The target is the beta subunit of integration host factor from Betaproteobacteria, a protein that binds and bends DNA.

Target sequence: MTKSELIGRLAERYPQLVAKDAEFAVRTILDAMARTLAEGRRIEIRGFGSFSLSHRPPRIGRNPKSGERVLVPEKRVPHFKPGKELRERVDAAPRAD

The site spans the target's helices, which supply Leu6, Leu10, Phe24, Ile29 and Met33, and its strands, which supply Ile45, Phe48, Phe51 and Pro78. The starting design is a three-helix minibinder of 63 residues.

Starting sequence: NPEEDIGEDVEDIFLQVVEWAEEANGEGKSDSVQRVLRALLVIAESIPTEEAKRVARILREIL

Backbone model:
């Protein structure tokens, strides 16, 4: 799913939410989440989950085209942990007997 | 720019989670979209910027 697709679905589902306002909402929230995480803070969203930064240590990787070894530097990577409510809905759907 | 790199990764993860929740929910699409909007509202209310406050006001009128 792309950002544009999400904006379109929100605007289609809620006609009172014009596409420009949906775009503003999505863009504003994503930018604020990035800023919050970059400052080293967590984001907890009741009913949805949480985002935090995870450290990826430096490692030796391989160039996928040449196969040559390359140094992959340390990277801070966002990590999402789904909350109990969201996780239970997902588990119930695929595993229902 | 580290903030921009984190932003791209956050966007990708957030959109994948939204798609994942919608796919798992199947026929409850109305409820899934509403759950996404409620999550966006919770995020907006937790962020102390004027833009986030404006987003929260917009979402409250819908929900």
């Amino acid at each position: 799913m792309t950002k544009s697709e999400l904006i379109g679905r929100l605007a289609e589902r809620y006609p009172q939410l014009v596409a420009k306002d949906a775009e503003f909402a999505v863009r504003t929230i994503l930018d604020a989440m990035a800023r919050t995480l970059a400052e080293g803070r967590r984001i907890e969203i009741r009913g949805f989950g949480s985002f935090s930064l995870s450290h990826r240590p430096p490692r030796i990787g391989r160039n996928p085209k040449s196969g040559e070894r390359v140094l992959v530097p340390e990277k801070r990577v966002p990590h999402f942990k789904p909350g109990k409510e969201l996780r239970e809905r997902v588990d119930a759907a695929p595993r229902a007997d | 720019n580290p903030e921009e790199d984190i932003g791209e990764d956050v966007e990708d993860i957030f959109l994948q989670v939204v798609e994942w929740a919608e796919e798992a929910n199947g026929e409850g699409k109305s409820d899934s979209v509403q759950r996404v909007l409620r999550a966006l509202l919770v995020i907006a209310e937790s962020i102390p910027t004027e833009e986030a406050k404006r987003v929260a006001r917009i979402l409250r009128e819908i929900l």

All structures here are computed, and each reported effect rests on how a prediction rates the interface, not on a measurement. Each candidate is made from the template, the best design so far, and compared with it.

The N25F+A52V variant is predicted to bind tighter than the template. Binder Asn25, in helix 1, only grazes target Arg89, whereas Phe25 lies against target Phe48, Glu85, Leu86 and Arg89. In helix 3, Val52 adds just a faint contact with target Ala32. The ring covering a partly nonpolar patch is the likelier source of the gain, though neither mutation is tested alone. Binder Trp20 leaves target Pro82, Leu86 and Val90. Both mutations enter the template.

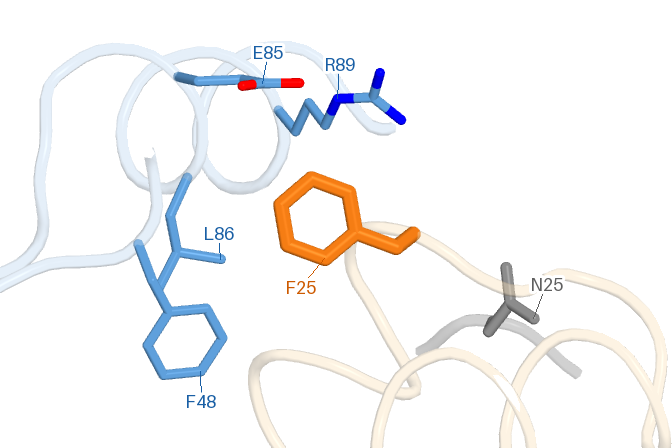
N25F near target Phe48, Glu85, Leu86 and Arg89, with the old binder laid onto the new pose, the old side chain gray, the new one orange and target residues blue. Dashes in these pictures mark polar contacts in a single prediction; the description keeps to bonds found in a majority of the models.

Following G7I+V52H, predicted affinity decreases relative to the template. Binder Gly7 in helix 1 sits at the edge of target Ala34, and Val52 lightly brushes target Thr28 and Ala32. Larger side chains may not fit there, but the candidate has no reliable pose in which to check. The template stays.

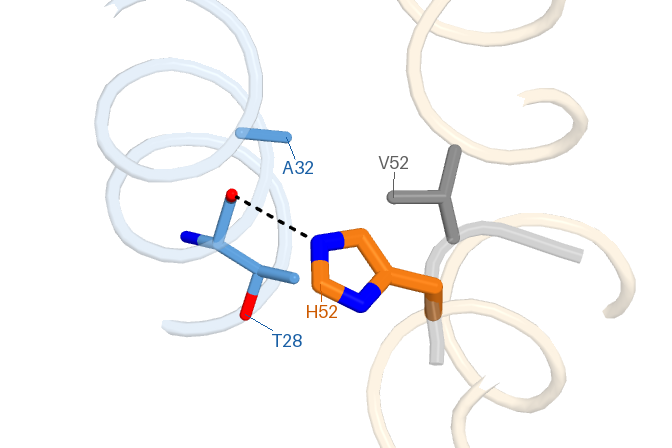
V52H beside target Thr28 and Ala32.

Carrying A24E+L40K, the binder is expected to bind much worse than the template. Binder Ala24 rests on target Arg89, and Leu40, in helix 2, on target Ile29. No dependable pose emerges. Glutamate could in principle pair with the arginine, so a lysine charge forced against nonpolar Ile29 is the stronger suspect. Neither mutation is kept.

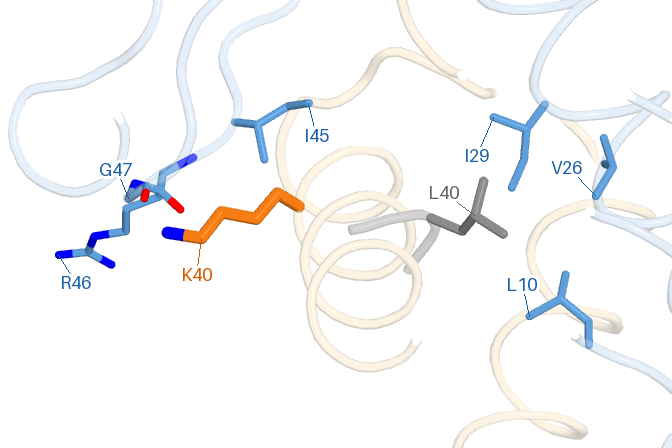
L40K, laid onto the earlier design's pose, among target Leu10, Val26, Ile29 and Ile45.

For I13S+W20L, the prediction is tighter binding than the template. Both positions are in helix 1. Binder Ile13 touches target Phe51, Pro78, His79 and Phe80, while Ser13 keeps only Pro78. Leu20 trades the tryptophan's contact with target Phe80 for Leu86 and Val90, a good aliphatic match, and binder Phe14 now reaches target Phe51. The smaller residues may let the helix settle differently, even though Phe25 loses target Phe48. The pair is carried forward.

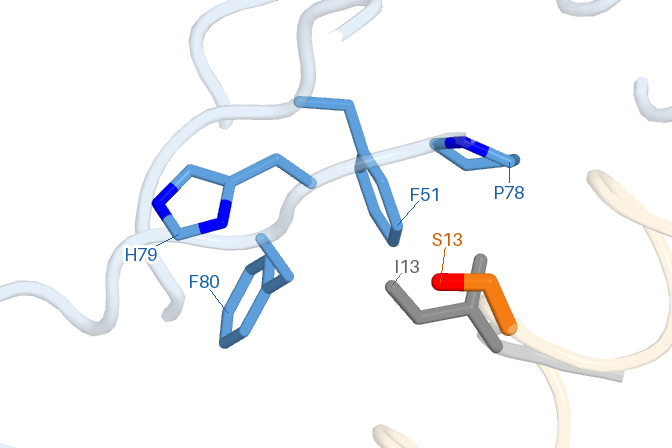
I13S next to target Phe51, Pro78, His79 and Phe80.

Modelled affinity after E19M+L59K falls sharply from that of the template, and the binder cannot be placed with confidence. Binder Glu19 lies on target Met1 and hydrogen-bonds to its backbone, a role methionine is poorly equipped for. Leu59, in helix 3, skims target Ala25 and Ile29, where lysine would bring charge to a nonpolar surface. Either could be responsible, and both are dropped.

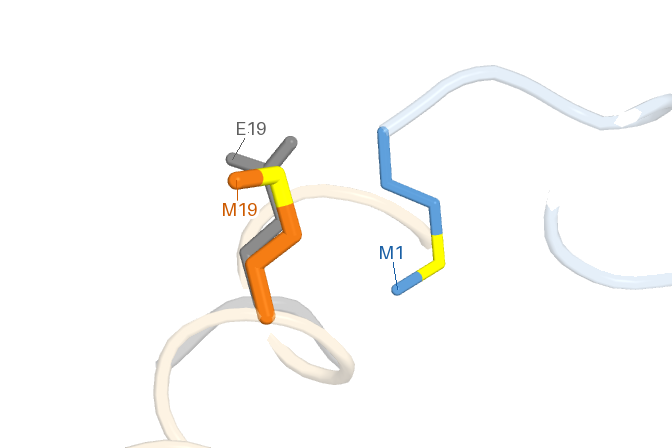
E19M beside target Met1.

With S13P+F25W, the binder is predicted to bind far worse than the template. Binder Ser13 touches target Pro78, and Phe25 covers target Glu85, Leu86 and Arg89. The candidate's pose is too uncertain to read. Proline lacks the amide hydrogen that a helix needs and may distort helix 1, while tryptophan may be too bulky. The template is unchanged.

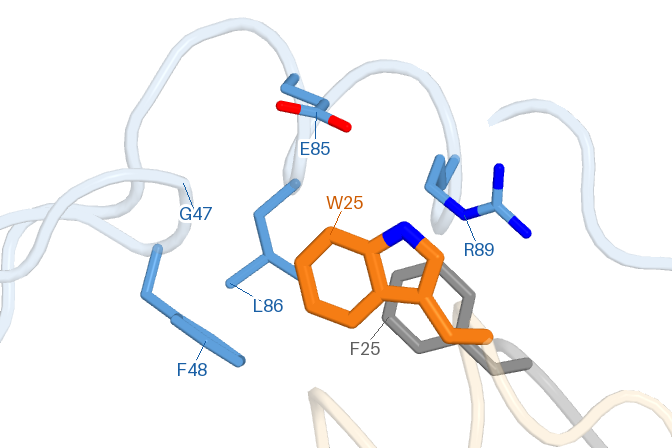
F25W near target Phe48, Glu85, Leu86 and Arg89.

Against the template, the D9E+E22P variant is computed to bind more weakly. Binder Glu9 touches target Pro78 just as Asp9 does. Pro22, however, gives up the salt bridge from binder Glu22 to target Arg9 and finds no lasting replacement. Binder Leu15 also comes away from target Met1, Lys3 and Leu6. A lost charge pair and a disturbed helix would account for this. The candidate is set aside.

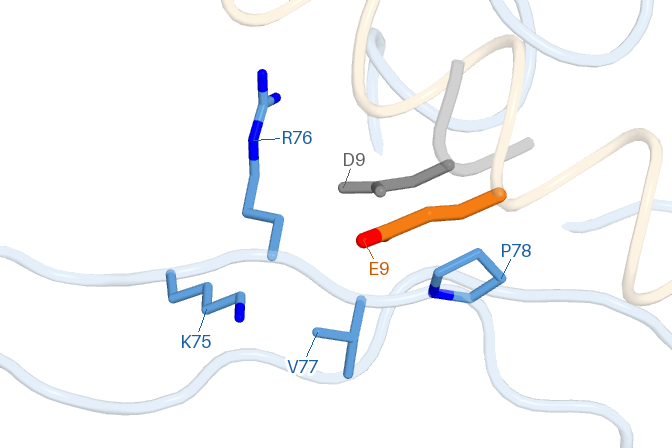
D9E alongside target Lys75, Arg76, Val77 and Pro78.

Predicted affinity following S46A+I47T is far below the template's. At the end of helix 2, binder Ser46 is in marginal contact with target Arg41 and Ile43, and Ala46 makes a backbone hydrogen bond to Arg41. In the adjoining loop, Thr47 keeps the isoleucine's contact with target Ala32 and hydrogen-bonds to target Thr36. These local gains do not explain the decline, although binder Leu15 loses target Met1 and binder Glu51 loses target Thr28. The template stands.

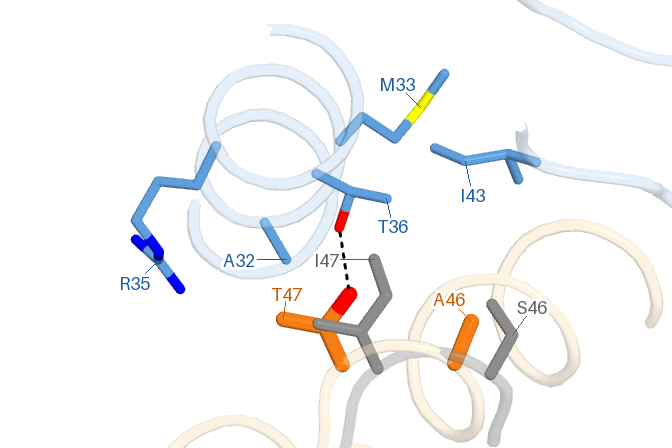
S46A+I47T near target Ala32, Met33, Thr36 and Ile43.

Carrying V33A+I47T, the binder is expected to bind better than the template. In helix 2, binder Ala33 stays on target Arg13 but lacks the valine's contact with target Leu10. Thr47 lies against both Ala32 and Thr36 of the target. New hydrogen bonds join binder Ser30 to target Arg13 and binder Arg35 to the backbone of target Gly47, and binder Val18 gains target Phe48. Alanine may allow helix 2 to reseat. Since I47T appears in both this candidate and the previous one, its partner mutation evidently matters. Both mutations join the template.

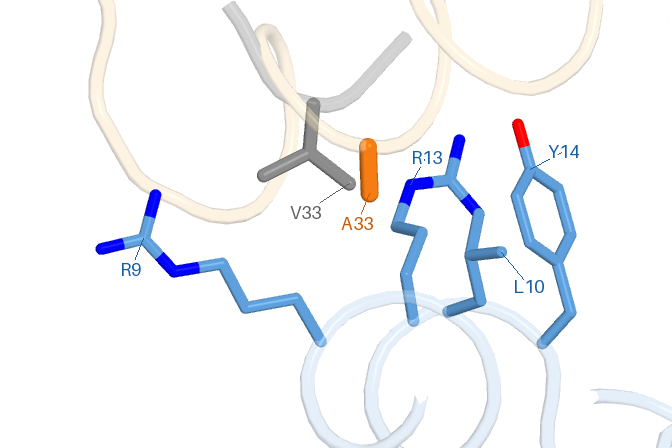
V33A beside target Arg9, Leu10, Arg13 and Tyr14.

The E51F+I62H variant is predicted to bind much more weakly than the template and has no trustworthy pose. In helix 3, binder Glu51 lies on target Phe24 and Thr28, and Ile62 on target Tyr14 and Leu17. Polar histidine probably suits that hydrophobic pair less well, and a rigid ring may not fit where the flexible glutamate does. Neither is retained.

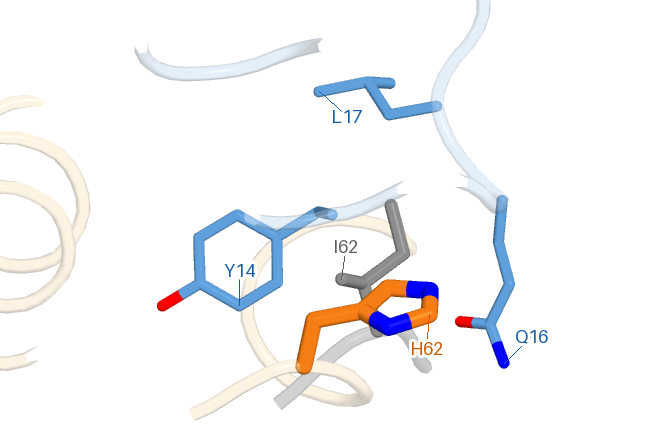
I62H, laid onto the earlier design's pose, near target Tyr14, Gln16 and Leu17.

After F14Y+E51D, computed affinity drops steeply relative to the template. Binder Phe14 sits against target Leu30 and Phe51, where an added hydroxyl could be buried without a partner. Aspartate at binder position 51 keeps the charge but shortens the chain that lies on target Phe24 and Thr28. With no credible pose, these remain guesses. The template is kept.

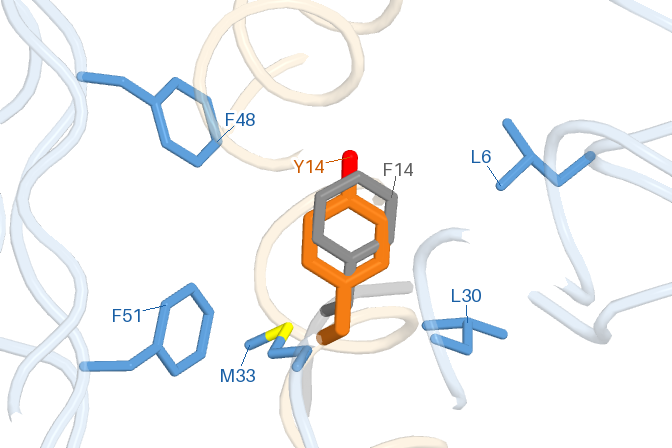
F14Y among target Leu6, Leu30, Met33, Phe48 and Phe51.

Bearing F25W+A44E, the binder is modelled as binding far worse than the template. Binder Trp25 touches the same target residues as the phenylalanine, Glu85, Leu86 and Arg89. In helix 2, Ala44 rests on target Ile29, but Glu44 holds no stable contact. Binder Val18 and Ala39 lose target Phe48, and the bond to target Gly47 disappears. Charge beside Ile29 is a plausible cause, though both candidates containing Trp25 fare badly. Both mutations are discarded.

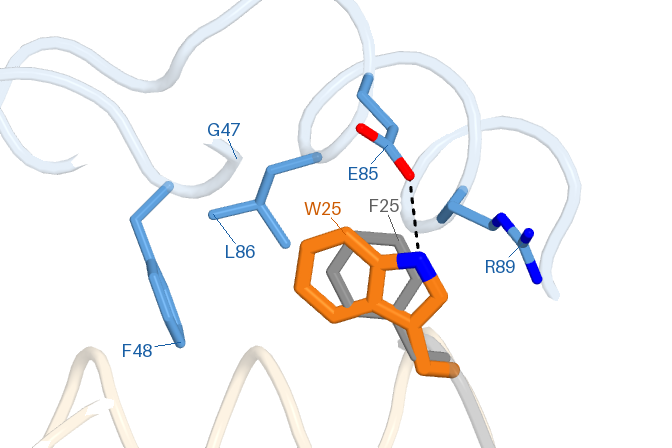
F25W with target Gly47, Phe48, Glu85, Leu86 and Arg89.

For D9Y+A21F, the prediction is much weaker binding than the template. Binder Tyr9 keeps the aspartate's contact with target Pro78, adds His79 and hydrogen-bonds to the backbone of Phe80. Binder Phe21 presses on target Phe48 and Leu86, which Ala21 only grazes. Yet binder Val18 and Arg35 lose Phe48, and binder Ser30 loses its bond to target Arg13. The rings may win their own contacts by displacing others. The template stays.

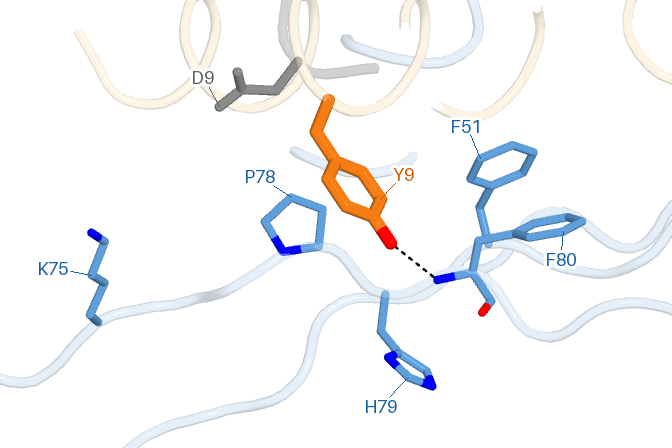
D9Y near target Phe51, Lys75, Pro78, His79 and Phe80.

With K29R+R35K, predicted affinity decreases from the template's level. In helix 2, binder Lys29 hardly meets target Arg9, while Arg29 puts its positive charge close to it. Lys35 still touches target Phe48 but lacks the arginine's hydrogen bond to the backbone of target Gly47. Binder Val18 also loses Phe48. Both swaps preserve charge, so reach and hydrogen-bond geometry probably matter. Neither is kept.

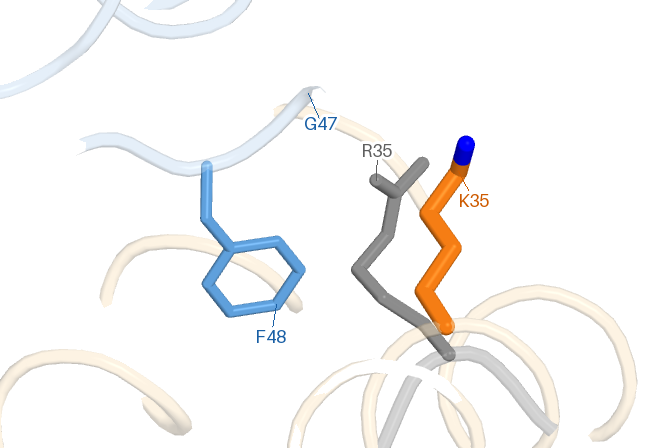
R35K beside target Gly47 and Phe48.

Carrying E22T+L59Y, the binder is expected to bind much worse than the template, and its placement is uncertain. Threonine cannot reproduce the salt bridge from binder Glu22 to target Arg9. Binder Leu59 by now sits against target Leu17 and Ala25, a nonpolar spot that tyrosine may overfill. The candidate is not adopted.

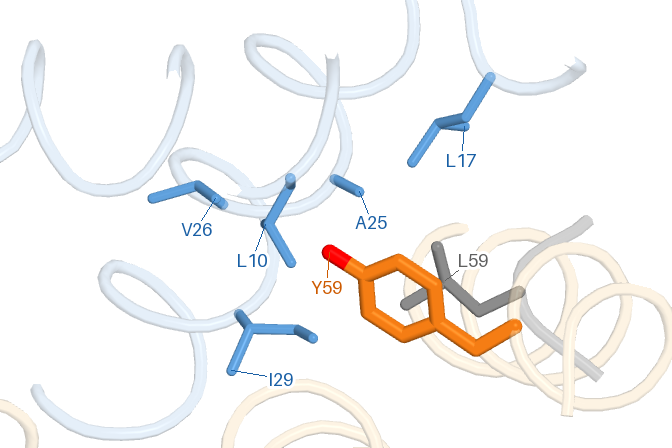
L59Y among target Leu10, Leu17, Ala25, Val26 and Ile29.

Compared with the template, the T47L+E51W variant is predicted to bind far more weakly. Binder Leu47 touches target Ala32 and Thr36, as the threonine does. Trp51 keeps target Phe24 but loses Thr28. The backbone bond from binder Ser46 to target Arg41 also goes, as does the contact of binder Val18 with target Phe48. Extra bulk may shift the loop and helix 3, though these changes only partly explain so large a decline. The template is unchanged.

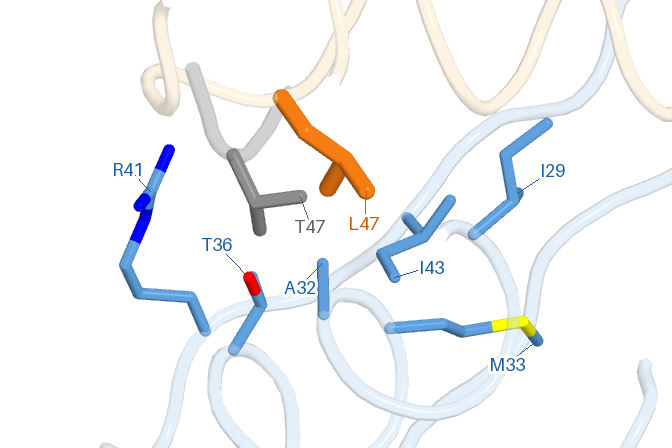
T47L near target Ala32, Met33, Thr36, Arg41 and Ile43.

Modelled affinity following I6K+L59Y is far lower than the template's, with no convincing pose. Binder Ile6, early in helix 1, lies on target Ala34 and Leu53, a hydrophobic surface ill suited to lysine. Tyr59 again replaces the leucine that meets target Leu17 and Ala25. It recurs in poor candidates but never appears alone, so blame cannot be assigned. Both are dropped.

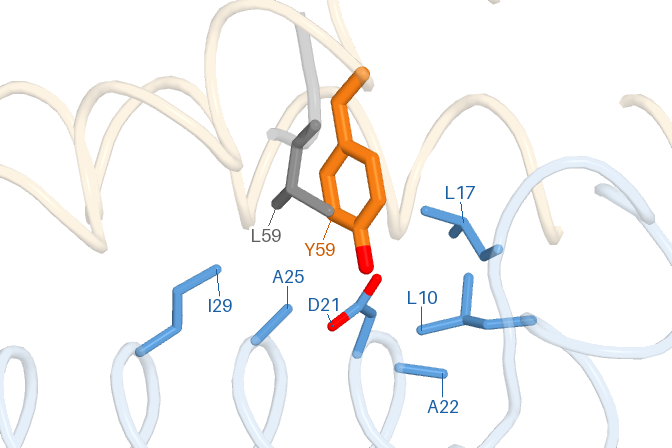
L59Y near target Leu10, Leu17, Ala25 and Ile29.

With G7S+V42R, the binder is predicted to bind better than the template. Binder Ser7 lightly touches target Asp31 as well as the Ala34 that glycine borders. In helix 2, Arg42 keeps the valine's contact with target Ile45 but brings a like charge near target Arg46. These contacts do not explain the gain. Serine and arginine are generally more at home in helices than glycine and valine, which might help. Both mutations are kept.

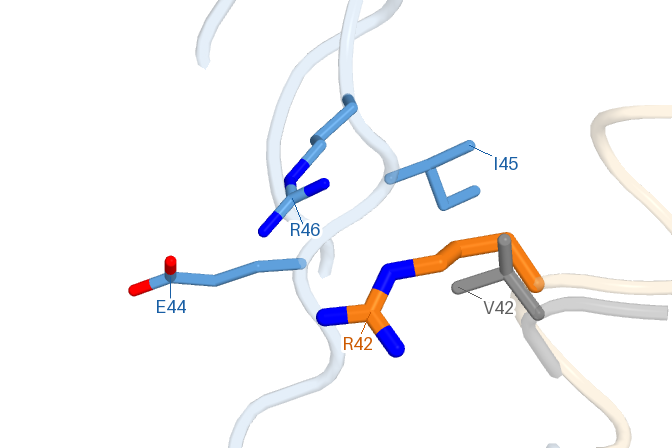
V42R beside target Glu44, Ile45 and Arg46.

This candidate is the best overall. It carries G7S+I13S+W20L+N25F+V33A+V42R+I47T+A52V, has a confidently modelled interface, and is predicted to bind far better than the starting design.

Final sequence: NPEEDISEDVEDSFLQVVELAEEAFGEGKSDSAQRVLRALLRIAESTPTEEVKRVARILREIL

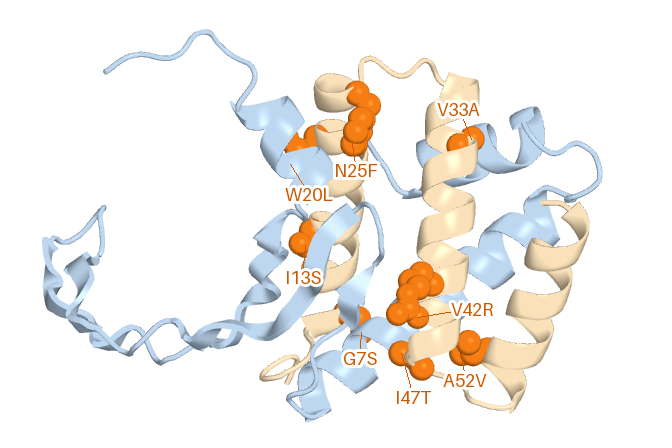
The whole final complex, with the target pale blue, the binder pale orange and side chains that differ from the start as orange spheres.

Because every candidate changes two positions, the preferences at single positions are inferences. The predictions favor a nonpolar binding face with side chains of the right size. Binder helix 1 supplies Ile6 for target Ala34 and Leu53, Phe14 for target Leu30 and Phe51, Val17 and Val18 for target Phe48, and Phe25 for the patch around target Leu86. Binder Leu40, Ile43, Ala44 and Val55 cover target Ile29, while Leu59 and Ile62 meet target Leu17. Small residues are favored at binder positions 13, 21 and 33.

Among polar residues, the predictions favor binder Glu19 at the backbone of target Met1, Glu22 against target Arg9, Ser30 at target Arg13, Arg35 near target Gly47 and Phe48, and Glu51 over target Phe24 and Thr28. They disfavor candidates that put charge at binder positions 6, 40, 44 or 59, proline in helix 1, or larger rings at 9, 21, 25, 51 or 59. Added contacts at a mutated position are no guarantee of better predicted binding, especially when established contacts elsewhere are lost.